Q: The target is bacterial 2-C-methyl-D-erythritol 2,4-cyclodiphosphate synthase: MSSVTASNPATSCRIGLGYDIHKTGPGDHVWLGGVKIDAAFSLVGHSDADVLLHAVTDAILGALGDADIGHYFPPSDEQNRHRKSSDFVRFAAERMQSAGYKIGNVDCNVICELPRIAPVREVVRESLADLLGASKSQVSVKGRTNEKQDAVGEGRAVVCQAIVLLVPAT

The starting design is a 63-residue minibinder: DVDELFEGYGPEEAKEKKREYIEKQVDKYERYLKELYSEEFSEDEIEFFTEKYRKNLKDYLLN

This is the structural model for those sequences.
Amino acid sequence: MSSVTASNPATSCRIGLGYDIHKTGPGDHVWLGGVKIDAAFSLVGHSDADVLLHAVTDAILGALGDADIGHYFPPSDEQNRHRKSSDFVRFAAERMQSAGYKIGNVDCNVICELPRIAPVREVVRESLADLLGASKSQVSVKGRTNEKQDAVGEGRAVVCQAIVLLVPAT
Amino acid sequence: DVDELFEGYGPEEAKEKKREYIEKQVDKYERYLKELYSEEFSEDEIEFFTEKYRKNLKDYLLN
């Protein structure tokens, strides 16, 4: 569309889905949702390996019909080696805003045997809401186990799923 | 980066240092489980997760 004052206003709600998995490895903390959680292990990755922020980032990009996180921040690119996962979320949020959307709500699963999610759930909700420019009531973070099944159930990986609803900003 | 801890050693010495590191990490992991999760996990479950973590570290550092 071409016009002097043209904009591309959002006209309908959109849904996005994100999924990410990281192996457990050596370390003394886990980043989840921008929150540092003391542990006797860490998640393996080139960034801070914040699997929840990665899933949320892809959910937002997916709702926009955009490419995924790996297109914009390839793990092979050395510039991304120590990049914070909050940068990925800010990138997705800026694209969301430019497309005329805002967060409606976000619903997340953190699937792992370790660490426990319940003690940190509220802090993670608050951190994620702040990163997204949303209120805490728009963010749900649920911890679940994998019932000792597969790599996740053996404590060898952590999985996150995120569903996001985007609504017109105006 | 954990791989940087082993730079500068010959191949056999690096393997020995990695084995020592793995056992230290595994001991730390087991204590973490016993101290923080003993009400949620049985002794057998703690052993199960600890042995899976040991295997995971061996695969990560020695392959």

How does it sit?

A: Mainly through its second and third helices and the loop between them. Binder Tyr29 and Tyr32 cover target Ala40 and Phe41, while the loop meets target Leu114 and Arg116. Helix 3 runs from target Lys148 and Glu154 to Thr24, Gly25 and Pro26. These structures, and every effect on binding, are computational judgments from a predicted interface, not measurements.

Q: With that as the template, what does Tyr37Gln do?

A: It is expected to reduce affinity. In the binder's loop, Tyr37 lies against target Leu114 and Arg116 and hydrogen-bonds to the latter's backbone. Glutamine keeps no lasting contact, and neighbouring binder Leu36 also loses its bond to Arg116.

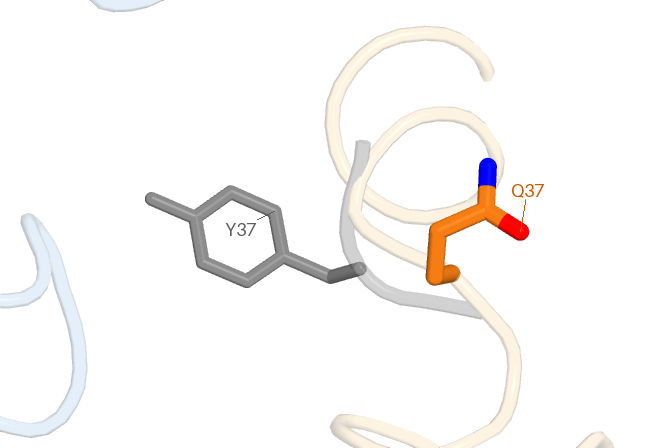
Tyr37Gln, with the old binder overlaid on the new pose, shows the old side chain gray and the new orange; target residues, blue elsewhere, are too distant to draw. These views use one predicted model apiece and draw its polar contacts as dashes; the description keeps to bonds found in a majority of the models.

Q: And Tyr53Met, in helix 3?

A: A large drop in affinity is predicted. Tyr53 touches target Gly25 and Phe41 and hydrogen-bonds to the Gly25 backbone. Methionine, lacking the ring and hydroxyl, keeps only Phe41. The binder shifts, losing bonds to target Gly27 and Arg116.

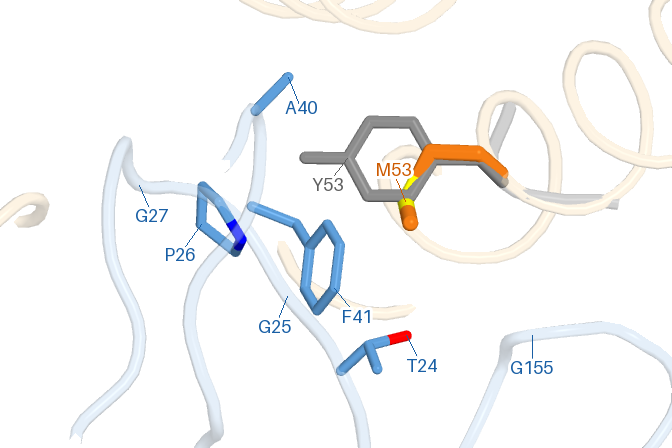
Tyr53Met beside target Gly25, Gly27 and Phe41.

Q: What about Leu36Glu, at the end of helix 2?

A: This replacement is expected to enhance affinity and joins the template. Both residues bond to target Arg116 through their backbone, so the contacts don't explain the gain. A negative charge near that arginine may help.

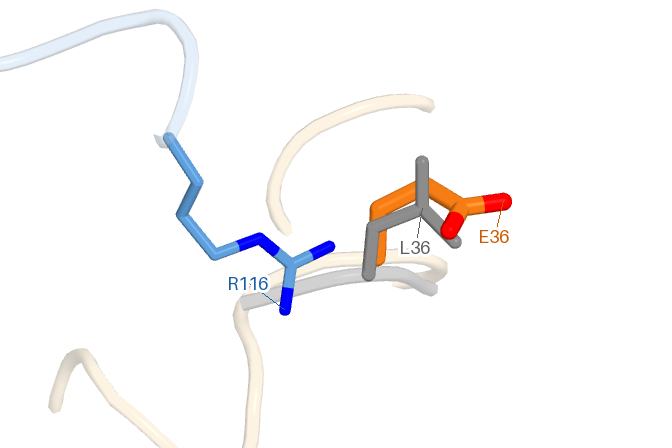
Leu36Glu beside target Arg116.

Q: How does Glu40Asp fare?

A: Predicted affinity is about the same, so the template keeps Glu40. Either acid in this loop position touches target Arg116 and forms a salt bridge with it.

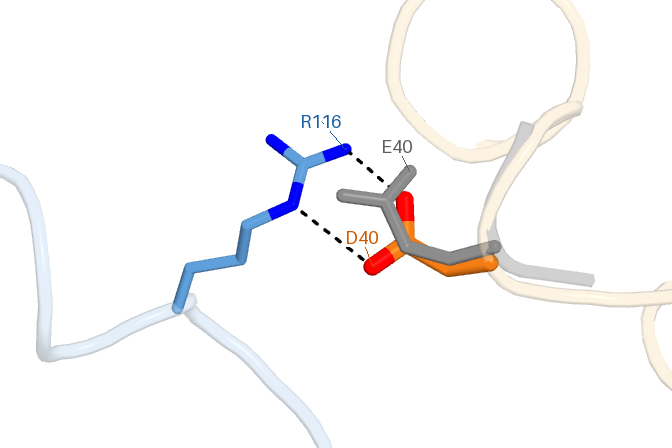
Glu40Asp beside target Arg116.

Q: And Tyr32Trp/Glu40Asp?

A: Little change in affinity is expected, and neither replacement is kept. In helix 2, the larger tryptophan retains tyrosine's contacts with target Ala39, Ala40 and Phe41 and adds Leu114. Binder Asp40 preserves the salt bridge to target Arg116 but no longer nestles against it.

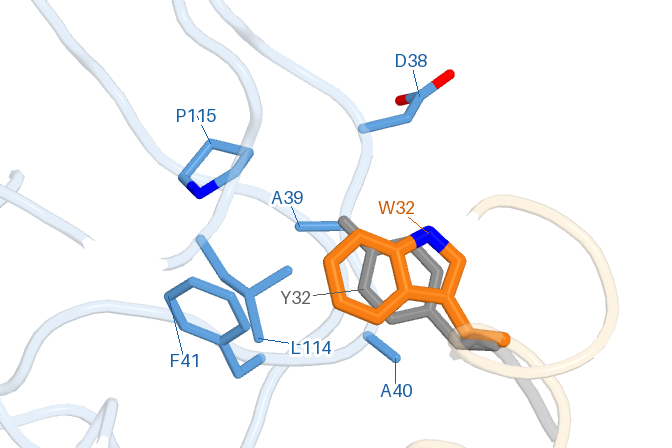
Tyr32Trp among target Ala39, Ala40, Phe41 and Leu114.

Q: What happens with Lys52Ser, in helix 3?

A: Affinity is expected to fall. Serine still touches target Glu154 and Arg156, but trades lysine's salt bridge with Glu154 for a hydrogen bond to its backbone. That charge pair seems to matter, since a new bridge from binder Glu36 to target Arg116 does not compensate.

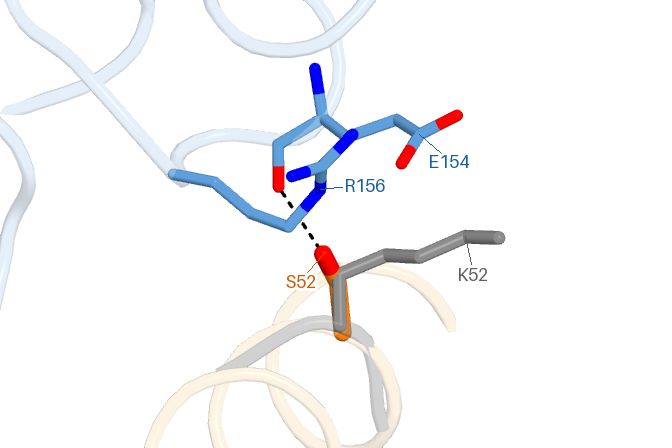
Lys52Ser beside target Glu154 and Arg156.

Q: And Tyr29His, in helix 2?

A: It is expected to leave affinity roughly unchanged, and the template stays. Histidine's ring rests on target Phe41 as tyrosine's does, adding a hydrogen bond to the target's Ala40 backbone without evident benefit.

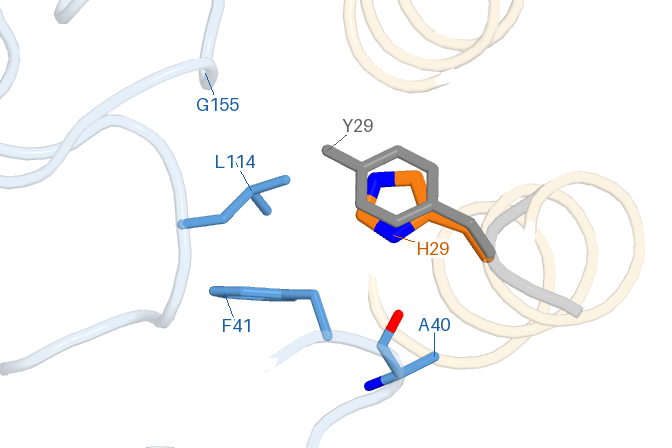
Tyr29His beside target Ala40 and Phe41.

Q: What about Val2Pro/Glu40Asp?

A: Predicted affinity holds about level, and neither is carried forward. Proline gives up valine's contact from helix 1 to target Pro26, which suggests that contact is dispensable. Aspartate maintains the packing and salt bridge with target Arg116.

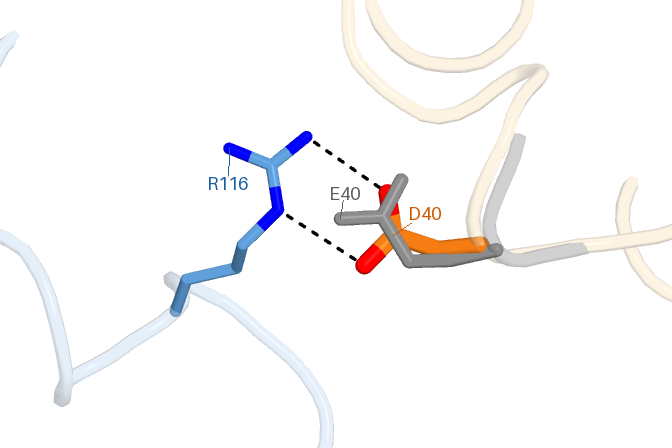
Glu40Asp next to target Arg116.

Q: What does Tyr53Arg do?

A: This design is expected to reduce affinity. Arginine keeps the target Phe41 contact and Gly25 backbone bond, and adds a bond to the target's Ala40 backbone. However, it loses the packing against Gly25, and binder Lys28 and Lys52 part from target Ala40 and Arg156, respectively. Hydrogen bonds apparently cannot substitute for the ring's fit.

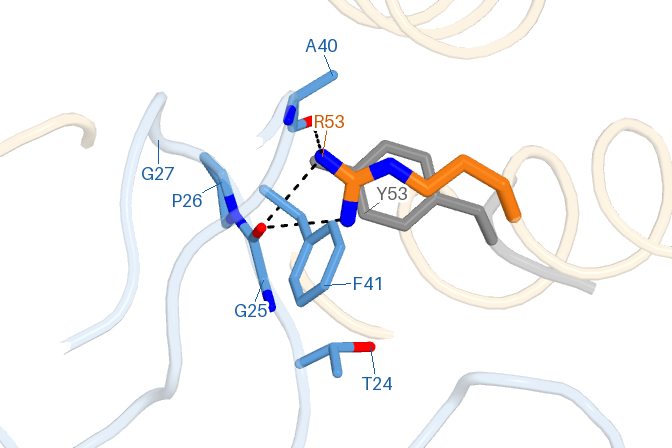
Tyr53Arg among target Gly25, Ala40 and Phe41.

Q: And Tyr32Trp/Phe48Gln?

A: The pair is expected to enhance affinity, and both enter the template. Trp32 again adds target Leu114, while glutamine in helix 3 gives up phenylalanine's contact with target Glu154. Nearby packing rearranges, with binder Tyr29 gaining target Ala40 and binder Phe41 leaving Leu114. Neither replacement appears alone, so the credit is shared.

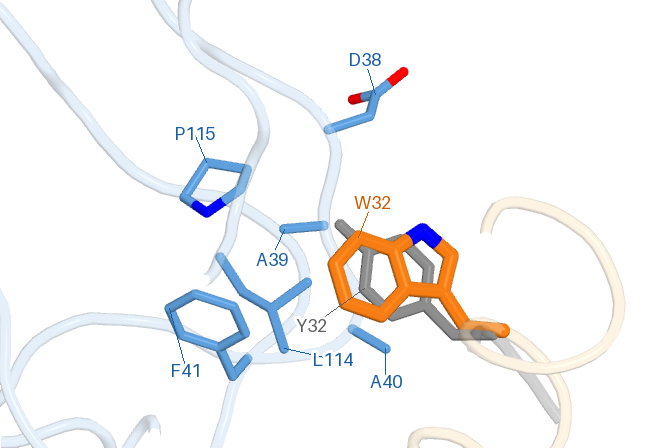
Tyr32Trp with target Ala39, Ala40, Phe41 and Leu114.

Q: How does Leu33Phe/Phe41Asn fare?

A: It is expected to reduce affinity sharply. In the template, Leu33 of helix 2 touches target Leu114, and the loop's Phe41 touches target Lys148. The new design cannot be placed reliably, so its contacts are unknown. Crowding at 33 or losing the ring at 41 could be responsible.

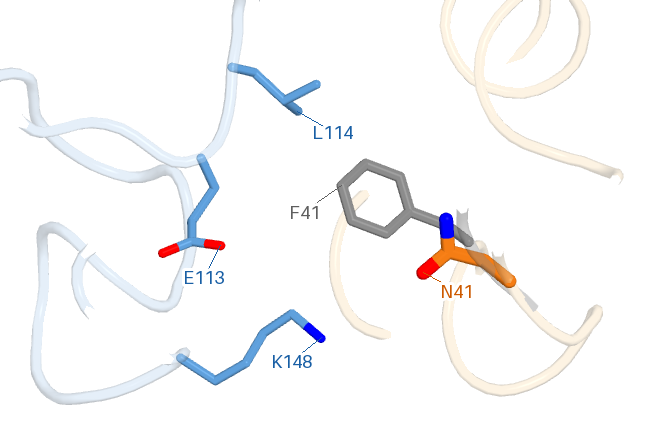
Phe41Asn, overlaid on the earlier pose, near target Glu113, Leu114 and Lys148.

Q: What about Tyr53Gln/Lys58Glu?

A: Lower affinity is predicted. Gln53 hydrogen-bonds to target Thr24 but loses tyrosine's hold on target Gly25 and Phe41. Position 58, also in helix 3, makes no persistent target contact with either charge.

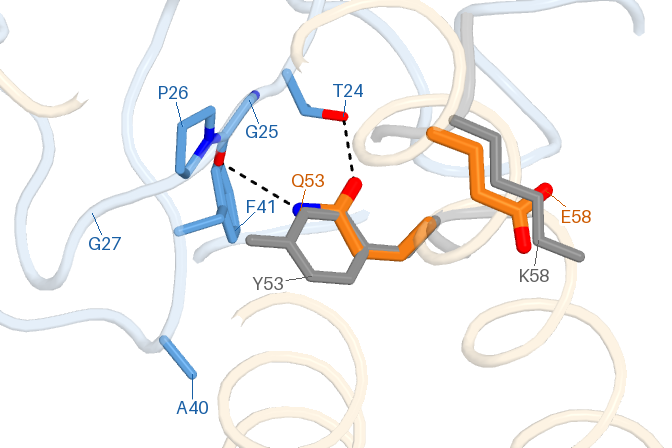
Tyr53Gln/Lys58Glu with target Thr24, Gly25 and Phe41.

Q: And Phe49Leu/Tyr53Gln?

A: This too is expected to reduce affinity. From helix 3, the template's Phe49 spans target Glu113, Leu114, Lys148, Glu154 and Gly155, whereas the smaller leucine only grazes the last two. Gln53 again exchanges target Gly25 and Phe41 for Thr24. Either loss could contribute.

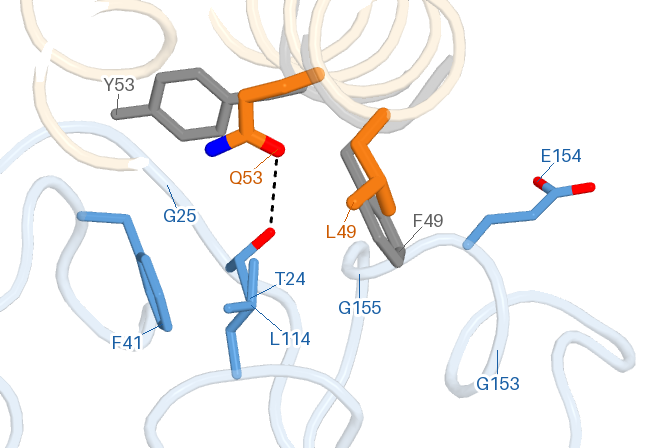
Phe49Leu/Tyr53Gln with target Thr24, Gly25, Phe41, Glu154 and Gly155.

Q: What happens with Asn56Glu, in helix 3?

A: A steep loss of affinity is expected. Asn56 hydrogen-bonds to target Thr24 and to the backbones of Thr24 and Arg156. With glutamate, no dependable bound arrangement emerges. Its longer, charged side chain cannot donate hydrogen bonds as the amide does, which probably breaks this network.

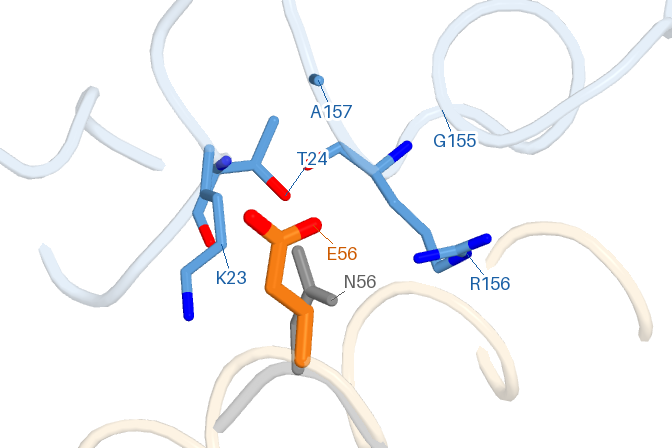
Asn56Glu, overlaid on the earlier pose, near target Thr24 and Arg156.

Q: And Phe41Ala in the binder?

A: It is expected to reduce affinity greatly. Alanine removes the ring resting on target Lys148, and the binder's placement becomes uncertain. That contact seems modest for such an effect, so the ring may also brace the binder's own loop.

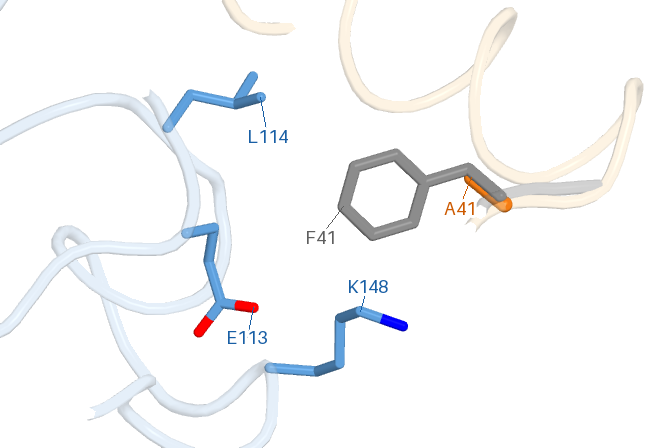
Phe41Ala, overlaid on the earlier pose, near target Glu113, Leu114 and Lys148.

Q: What does Tyr53Gln do alone?

A: Predicted affinity falls heavily. Glutamine touches target Ala40 instead of Gly25 and Phe41, and binder Asn56 loses its bonds to the target backbone at Thr24 and Arg156. Tyrosine may therefore help position Asn56. The paired designs containing Gln53 suffer less, perhaps because there it reaches Thr24.

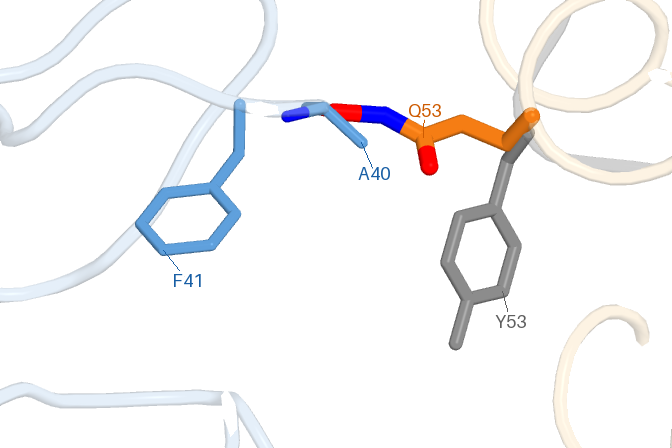
Tyr53Gln, with the old binder overlaid on the new pose, near target Ala40 and Phe41.

Q: Which design comes out best overall?

A: Leu36Glu/Tyr32Trp/Phe48Gln, which has a confidently predicted interface and is expected to enhance affinity greatly over the start: DVDELFEGYGPEEAKEKKREYIEKQVDKYERWLKEEYSEEFSEDEIEQFTEKYRKNLKDYLLN

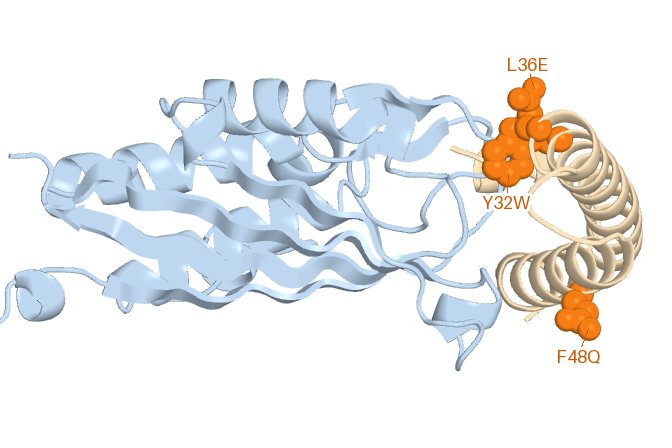
The final complex, with the target pale blue, the binder pale orange and the changed side chains as orange spheres.

Q: So what does this target want from a binder?

A: The predictions favor aromatic packing combined with hydrogen bonds to the backbone of the target's loops. That means binder Tyr53 at target Gly25 and Phe41, binder Tyr37 at target Leu114 and Arg116, and the short amide of binder Asn56 at target Thr24 and Arg156. They also favor phenylalanine at binder position 41 and probably 49, lysine at 52 facing target Glu154, glutamate at 36 near target Arg116, and Trp32 together with Gln48.

The binder appears to tolerate His29, Asp40 and, alongside Asp40, Pro2. Avoid methionine, arginine or glutamine at 53, glutamine at 37, a small side chain at 41, serine at 52 and glutamate at 56.